# Redesigning a nanobody against a Nitrosopumilus HPt domain

The target was an HPt domain-containing protein from Nitrosopumilus, and the binder a 119-residue nanobody. All structures and binding effects here were computed, not measured.

Target sequence: MSDEFIAVATQEVTDDINSIENILKLCVNDADVFQNASKFQKHTHKIKGLAPMMGKEPLGDLSASLDDLFKKIIDGQQIEGVFDLILDSIPHMKKSMNEIDYDFSQIDERIRQL

Starting binder: EVQLVESGGGLVQPGGSLTLSCAASGFTYDILRTAWYRQAPGKKRELVAGIWDDGFTRYMDSVKGRFTISRDNAKNSVYLQMNSLRAEDTAVYYCATRLMKGNLIFWVWGQGTLVTVSS

The predicted pose of the binder on its target:
Amino acid sequence: MSDEFIAVATQEVTDDINSIENILKLCVNDADVFQNASKFQKHTHKIKGLAPMMGKEPLGDLSASLDDLFKKIIDGQQIEGVFDLILDSIPHMKKSMNEIDYDFSQIDERIRQL
Amino acid sequence: EVQLVESGGGLVQPGGSLTLSCAASGFTYDILRTAWYRQAPGKKRELVAGIWDDGFTRYMDSVKGRFTISRDNAKNSVYLQMNSLRAEDTAVYYCATRLMKGNLIFWVWGQGTLVTVSS
């Protein structure tokens, strides 16, 4: 991948993480997340695709799990605890942009338990 | 060790005002968000107001225009100004801070302060 592609992809992933945070800031509970699930899913879908191409495979894997979760919510599932999950995922996602092989195991385990 | 101490609760008449304070000590962690929660007897704990590390604030609909959350970084304190209080605001109010140390994220909760709105 060219250095120019990596720079553009890095900026786009950063923007998507910030967009997830901004959507969440307008929410106060799980029901608000349900109402906005498609907005969240648009960003997790983009990160799922771009992060592996930047060498951020763990972020890509987490985003795929979140993307699947939002697809279930869009399909009508009411998943209790999703607000806190997104709240906690955001700082991990931001930190992962600056680390190789970031450890998402705490968040992965929480997703499995939902 | 991080500690949160709430103060300012008490008995107040409907239409009255109270200021809650949350003083924080022992910080060696990144603060992600500080929020006030409340719990009335027999009800689930609910978010009242939150303030993010960049200063963004969010309120539950029933308190918008009446309550104001603010932060004083010099005093390591977060405040909840409560105006035009109603009987349904009666609850134990908790200050909570979401912290990050390394890859660990956790809540620290205060012990709560009781607000009673009664004539």

Numbering is sequential along each chain and follows no antibody scheme.

The starting binder sat on a largely helical surface. In CDR2, its Trp52, Asp54 and Phe56 gathered around target Lys25, while its Arg58 met target Leu26 and Val28. CDR1 placed Leu32 against target Pro91. CDR3 covered target Asp88, Pro91, His92, Lys95 and Tyr102, and framework Leu47 rested on target Val28.

## 1. Trp52→Leu/Arg58→Ile

The Trp52→Leu/Arg58→Ile variant lost predicted affinity. In the parent, Trp52 lay against target Lys25 and Leu87, and Arg58 hydrogen-bonded to the backbone of target Leu26. The variant could not be placed reliably. Losing either the broad ring or the hydrogen-bond donor may have been responsible, and the starting design remained the parent.

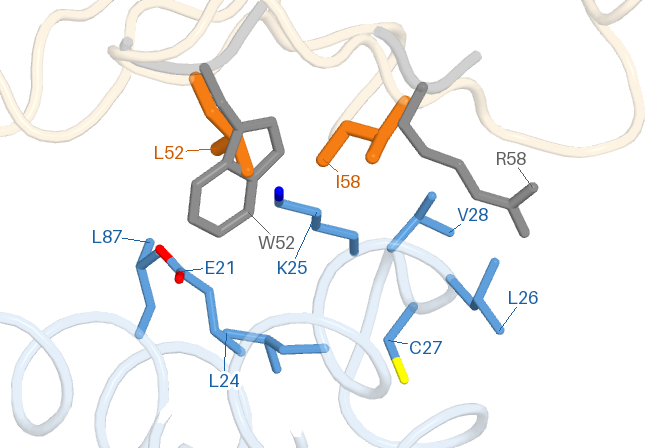
Arg58→Ile and Trp52→Leu near target Lys25, Leu26, Val28 and Leu87, with old side chains gray, new ones orange and target residues blue. Each close-up shows one of several predicted models, with close polar atoms joined by dashes; a bond that most other predictions lack is treated as absent in the text.

## 2. Leu32→Phe/Leu104→Val

With Leu32→Phe/Leu104→Val in place, the binder was predicted to bind far more tightly. Phe32 kept leucine's contact with target Pro91 and also reached Leu87, while binder residue 104 stayed peripheral. The larger ring probably covered this hydrophobic patch better, although neither change was tried alone. This design became the parent.

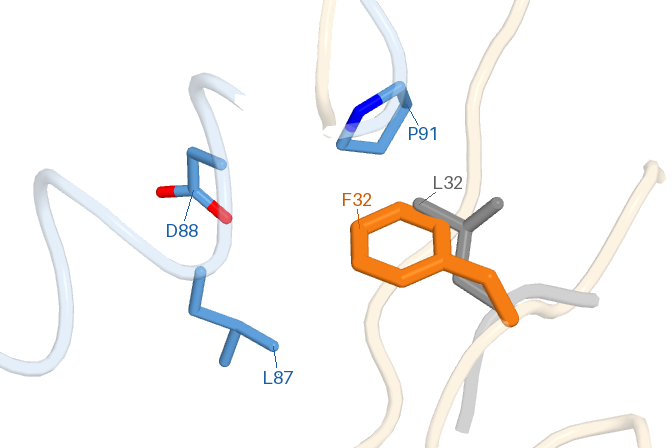
Leu32→Phe beside target Leu87, Asp88 and Pro91.

## 3. Trp52→Gln/Ile105→Val

The prediction was that Trp52→Gln/Ile105→Val greatly weakened binding, and no dependable pose emerged. The parent's Trp52 spanned target Glu21, Leu24, Lys25 and Leu87, a surface that a smaller, polar glutamine would struggle to cover. Trimming Ile105, which met target Asp88, Pro91 and His92, was chemically milder. Neither change was kept.

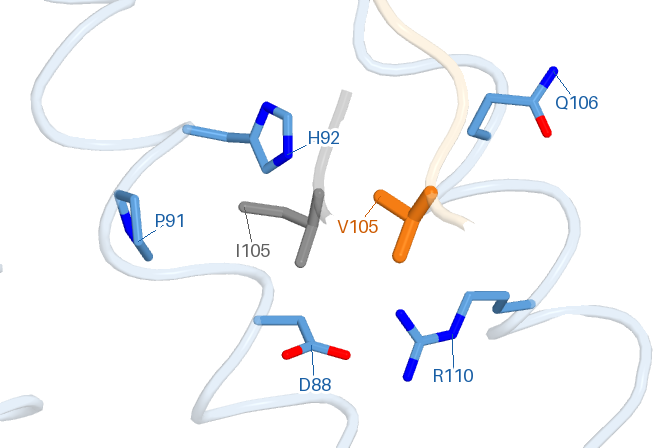
Ile105→Val among target Asp88, Pro91, His92 and Gln106.

## 4. Asp54→Glu/Phe56→Met

Variant Asp54→Glu/Phe56→Met, modelled against the target, showed a large loss in affinity and was dropped. In the parent, Asp54 formed a salt bridge with target Lys25 while Phe56 leaned on the same residue. The variant had no trustworthy placement despite retaining the charge, suggesting that the acid's length, the flat ring or both mattered.

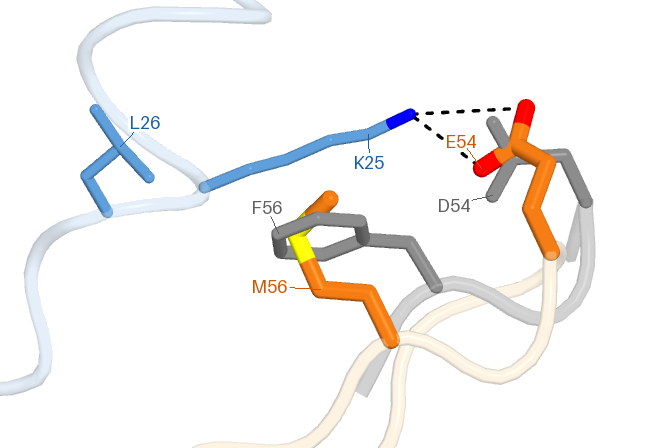
Phe56→Met and Asp54→Glu beside target Lys25 and Leu26.

## 5. Met100→Leu/Ile105→Val

The Met100→Leu/Ile105→Val variant gained predicted affinity. Leu100 retained target Pro91 and Lys95 but left His92. Val105 left target Pro91 but kept Asp88, His92 and a backbone hydrogen bond to Gln106. Binder Trp107 newly settled against target Asp88. The more compact side chains may have seated CDR3 better, and both were carried forward.

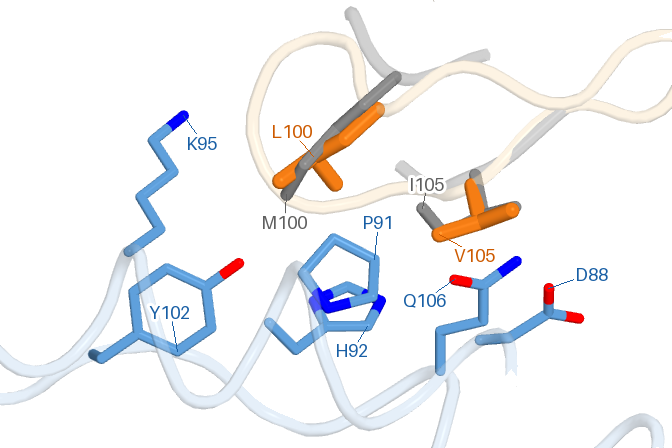
Ile105→Val and Met100→Leu against target Asp88, Pro91, His92 and Lys95.

## 6. Arg98→Leu/Asn103→Pro

Once Arg98→Leu/Asn103→Pro was introduced, the modelled binder held the target far more loosely. Leu98 gave up arginine's salt bridges to target Asp84 and Asp88. Pro103 lost the hydrogen bond to target Asp103 and only grazed Tyr102. Binder Val105 also lost its bond to target Gln106. Extra packing by binder Phe32 apparently could not compensate, and the parent stood.

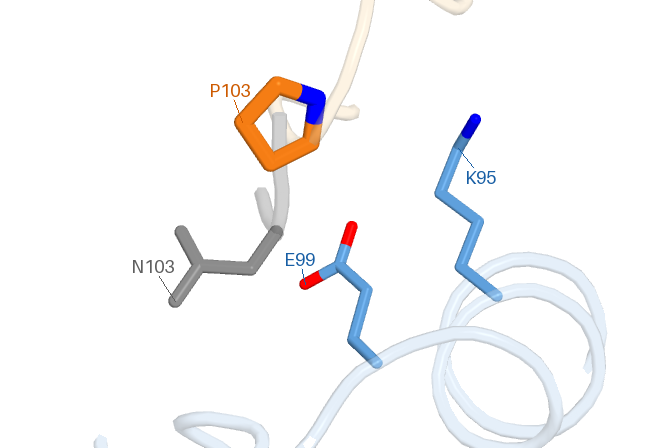
Asn103→Pro near target Lys95 and Glu99, with the old binder laid onto the new pose.

## 7. Phe32→Tyr/Arg33→Lys/Phe56→Tyr

Phe32→Tyr/Arg33→Lys/Phe56→Tyr was predicted to weaken binding greatly. The parent's Phe32 and Arg33 both touched target Leu87, and its Phe56 touched target Lys25. Added hydroxyls can be costly to bury, but without a credible pose the cause remained open. All three changes were discarded.

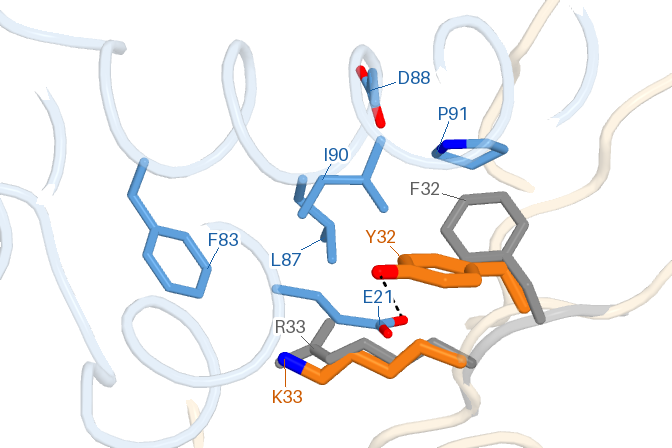
Phe32→Tyr and Arg33→Lys near target Phe83, Leu87 and Pro91.

## 8. Tyr29→Ser/Arg33→Tyr

Variant Tyr29→Ser/Arg33→Tyr showed a computed gain in affinity and became the parent. Binder residue 29 made no lasting contact before or after, and Tyr33 lay on target Leu87 as arginine had. An aromatic face plausibly suited leucine better than a charged side chain did, but the contacts alone did not explain the gain.

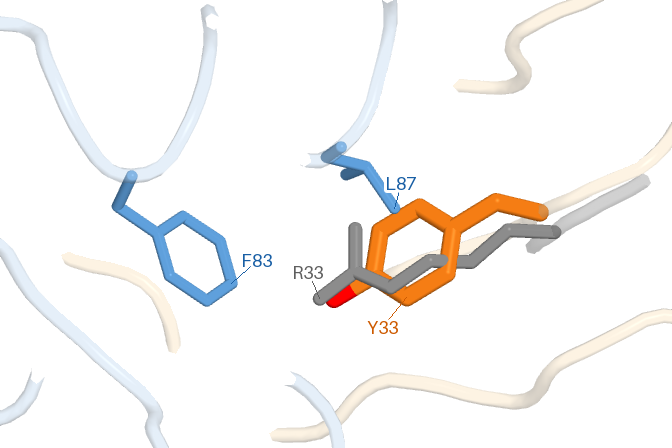
Arg33→Tyr beside target Phe83 and Leu87.

## 9. Asp54→Tyr/Arg98→Lys

The Asp54→Tyr/Arg98→Lys variant suffered a large loss of predicted affinity and was set aside. Its position on the target was uncertain. Tyrosine could not reproduce the salt bridge to target Lys25, and lysine, though positive, may have bridged target Asp84 and Asp88 less well than arginine's broad guanidinium group.

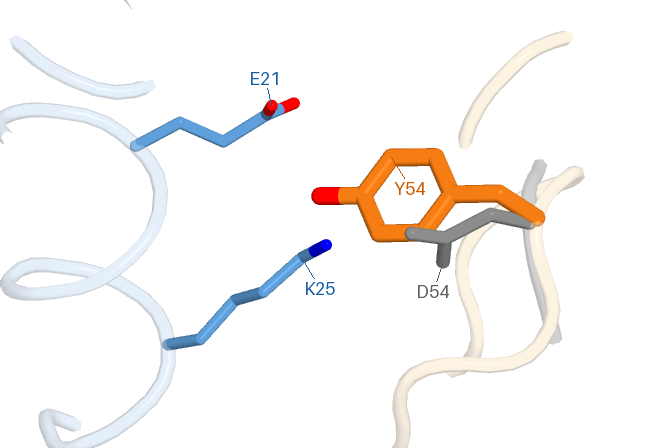
Asp54→Tyr near target Glu21 and Lys25, with the variant laid onto the parent's pose.

## 10. Phe32→Asn/Asp54→Leu/Gly102→Tyr

With Phe32→Asn/Asp54→Leu/Gly102→Tyr, the binder was expected to bind far more loosely, and it sat differently. Asn32 hydrogen-bonded to target Asp88 instead of covering Leu87 and Pro91. Leu54 left target Lys25 for Pro91 and His92, and Tyr102 lost glycine's backbone bond to target Lys95. Swapping polar and nonpolar character probably undid the original fit. The parent was retained.

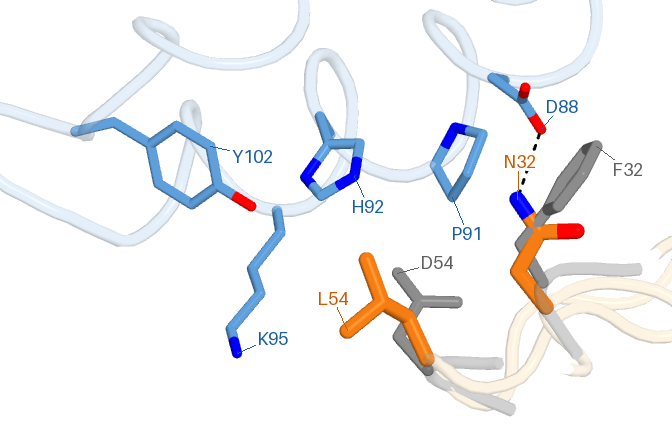
Asp54→Leu and Phe32→Asn near target Asp88, Pro91 and His92, with the old binder laid onto the new pose.

## 11. Tyr33→Arg/Arg58→Lys

The computation suggested that Tyr33→Arg/Arg58→Lys weakened binding. Arg33 still met target Leu87, and Lys58 preserved the contacts with target Leu26 and Val28, including the backbone hydrogen bond. The contacts offered no explanation, although a preference for tyrosine at 33 would agree with design 8. Neither change was kept.

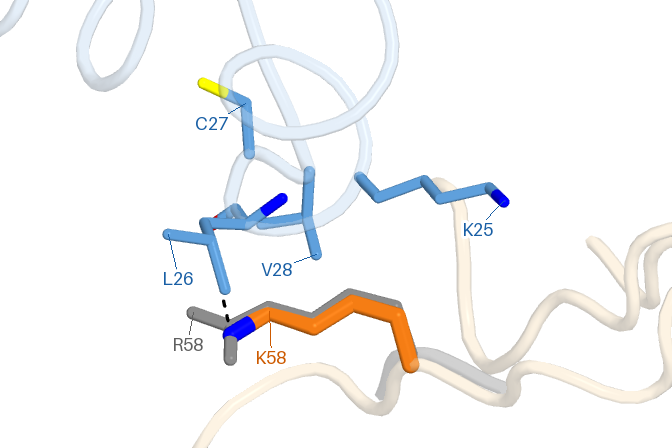
Arg58→Lys beside target Lys25, Leu26, Cys27 and Val28.

## 12. Phe32→Met/Tyr33→Gln

Variant Phe32→Met/Tyr33→Gln, assessed against the target, gave a large predicted loss in affinity. No convincing pose was found. The parent's two rings together covered target Leu87 and Pro91, and flexible replacements presumably offered a poorer packing surface. Both rings stayed.

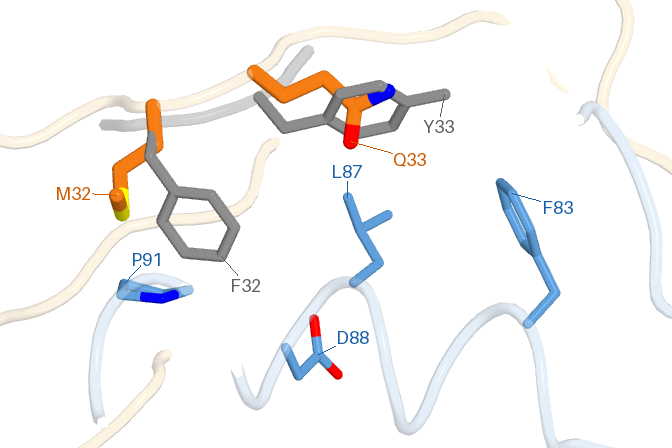
Phe32→Met and Tyr33→Gln near target Phe83, Leu87, Asp88 and Pro91.

## 13. Phe32→Tyr/Gly102→Asp

The Phe32→Tyr/Gly102→Asp variant lost modelled affinity and was not kept. Tyr32 retained target Leu87 and Pro91 and added a hydrogen bond to Asp88. Asp102 lost the backbone bond to target Lys95, while binder Asn103 bonded to that lysine and stopped packing against target Asp103. The hydroxyl's new bond may not have repaid the cost of shedding water.

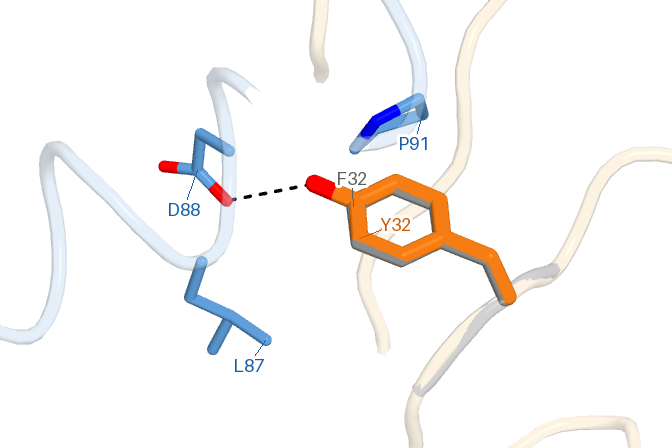
Phe32→Tyr beside target Leu87, Asp88 and Pro91.

## 14. Tyr33→Leu/Phe56→Arg

After Tyr33→Leu/Phe56→Arg, predicted binding was much looser. Leu33 still reached target Leu87. Arg56 gained a hydrogen bond to target Asn22 but brought a positive charge against target Lys25. Repulsion was a plausible cause, possibly compounded by losing both rings, and the parent was unchanged.

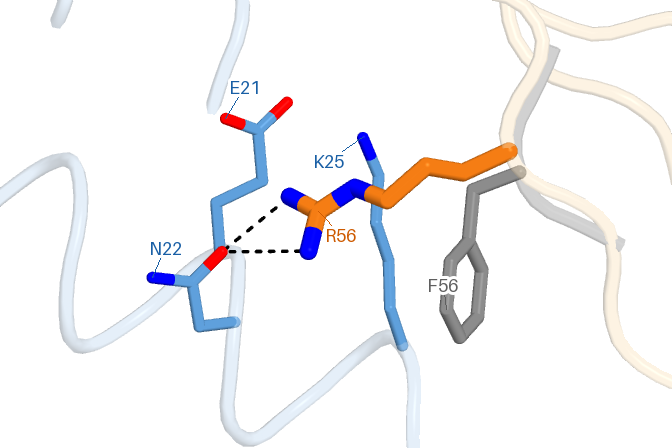
Phe56→Arg near target Glu21, Asn22 and Lys25.

## 15. Arg58→Tyr/Leu100→Ile/Trp107→Tyr

The prediction was that Arg58→Tyr/Leu100→Ile/Trp107→Tyr weakened binding. Tyr58 stayed against target Leu26 and Val28 but lost the backbone hydrogen bond, one possible cause. Ile100 added contact with target His92, while Tyr107 kept target Asp88 and lost Asp84. Binder Asn103 gained a bond to the backbone of target Asp103, but the design was not carried forward.

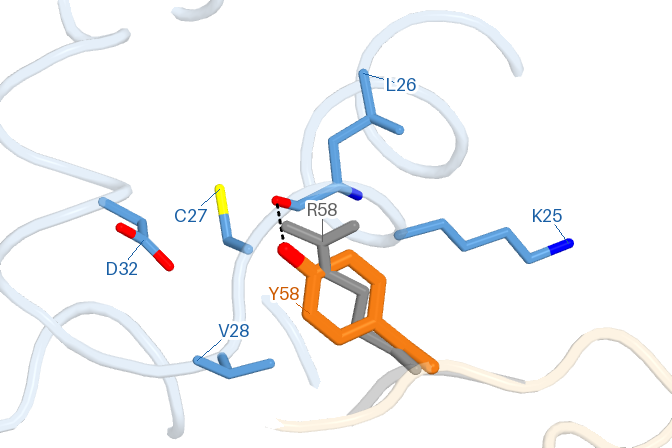
Arg58→Tyr near target Leu26, Val28 and Asp32.

## 16. Tyr59→Lys/Gly102→Asp/Trp107→Val

Variant Tyr59→Lys/Gly102→Asp/Trp107→Val returned a computed gain in affinity and became the parent. Binder residue 59 only skimmed target Val28 either way, and Val107 gave up tryptophan's contacts with target Asp84 and Asp88. As in design 13, the hydrogen bond to target Lys95 passed from binder residue 102 to Asn103. Binder Arg98 came near the like-charged target Arg110. These shifts did not explain the improvement.

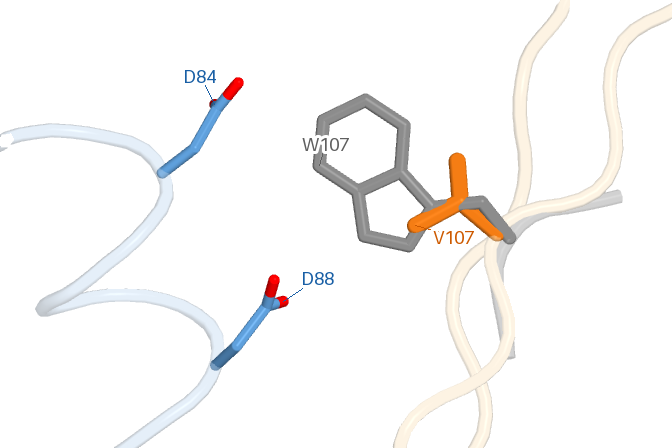
Trp107→Val near target Asp84 and Asp88.

## 17. Tyr33→Glu/Val105→Thr

The Tyr33→Glu/Val105→Thr variant fell sharply in predicted affinity and was dropped. Glu33 scarcely reached target Leu87, and binder Arg58 traded packing against target Leu26 for Phe83. Thr105 replaced packing against target His92 with a hydrogen bond. A carboxylate probably suited the hydrophobic patch poorly, though threonine may have contributed.

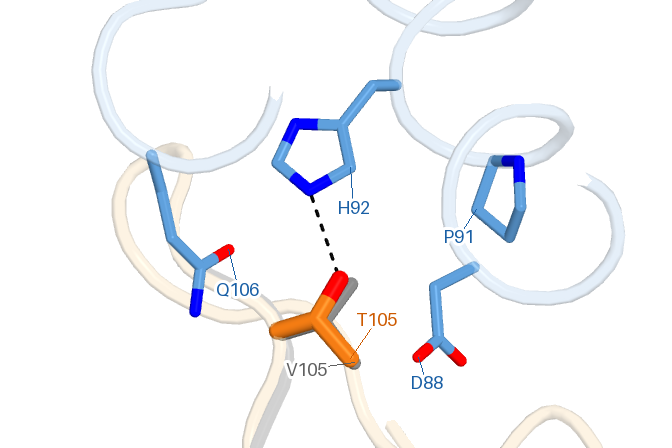
Val105→Thr among target Asp88, Pro91, His92 and Gln106.

## The resulting binder

Design 16 was the best overall, with a confidently modelled interface and far better predicted binding than the start. It carried Tyr29→Ser/Leu32→Phe/Arg33→Tyr/Tyr59→Lys/Met100→Leu/Gly102→Asp/Leu104→Val/Ile105→Val/Trp107→Val.

Final binder: EVQLVESGGGLVQPGGSLTLSCAASGFTSDIFYTAWYRQAPGKKRELVAGIWDDGFTRKMDSVKGRFTISRDNAKNSVYLQMNSLRAEDTAVYYCATRLLKDNVVFVVWGQGTLVTVSS

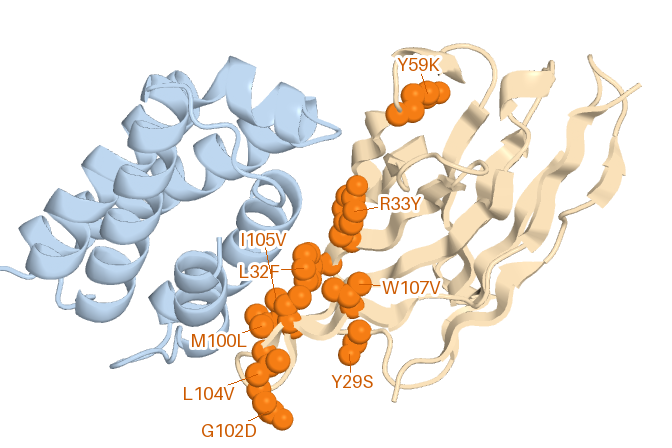
The whole final complex, with the target pale blue, the binder pale orange and side chains that differ from the start as orange spheres.

## What this target wants

Changes always came in groups, so preferences at single positions are inferences. The predictions favored aromatic cover for target Leu87 and Pro91, supplied by binder Phe32 and Tyr33. Around target Lys25, they favored the binder's broad Trp52 and Phe56 rings alongside the short acid Asp54.

Arginine was favored at two binder positions: 58, bonding to the backbone of target Leu26, and 98, pairing with target Asp84 and Asp88. Compact hydrophobic Leu100 and Val105 suited the surface around target His92, and polar Asn103 bonded to target Lys95 and Tyr102. Large rings at binder positions 29, 59 and 107 appeared dispensable.

The predictions argued against polar or flexible replacements for the rings at binder positions 32 and 33, a smaller residue at 52, positive charge beside target Lys25, and disturbing the salt bridges. An added hydrogen bond was not enough to make a design better.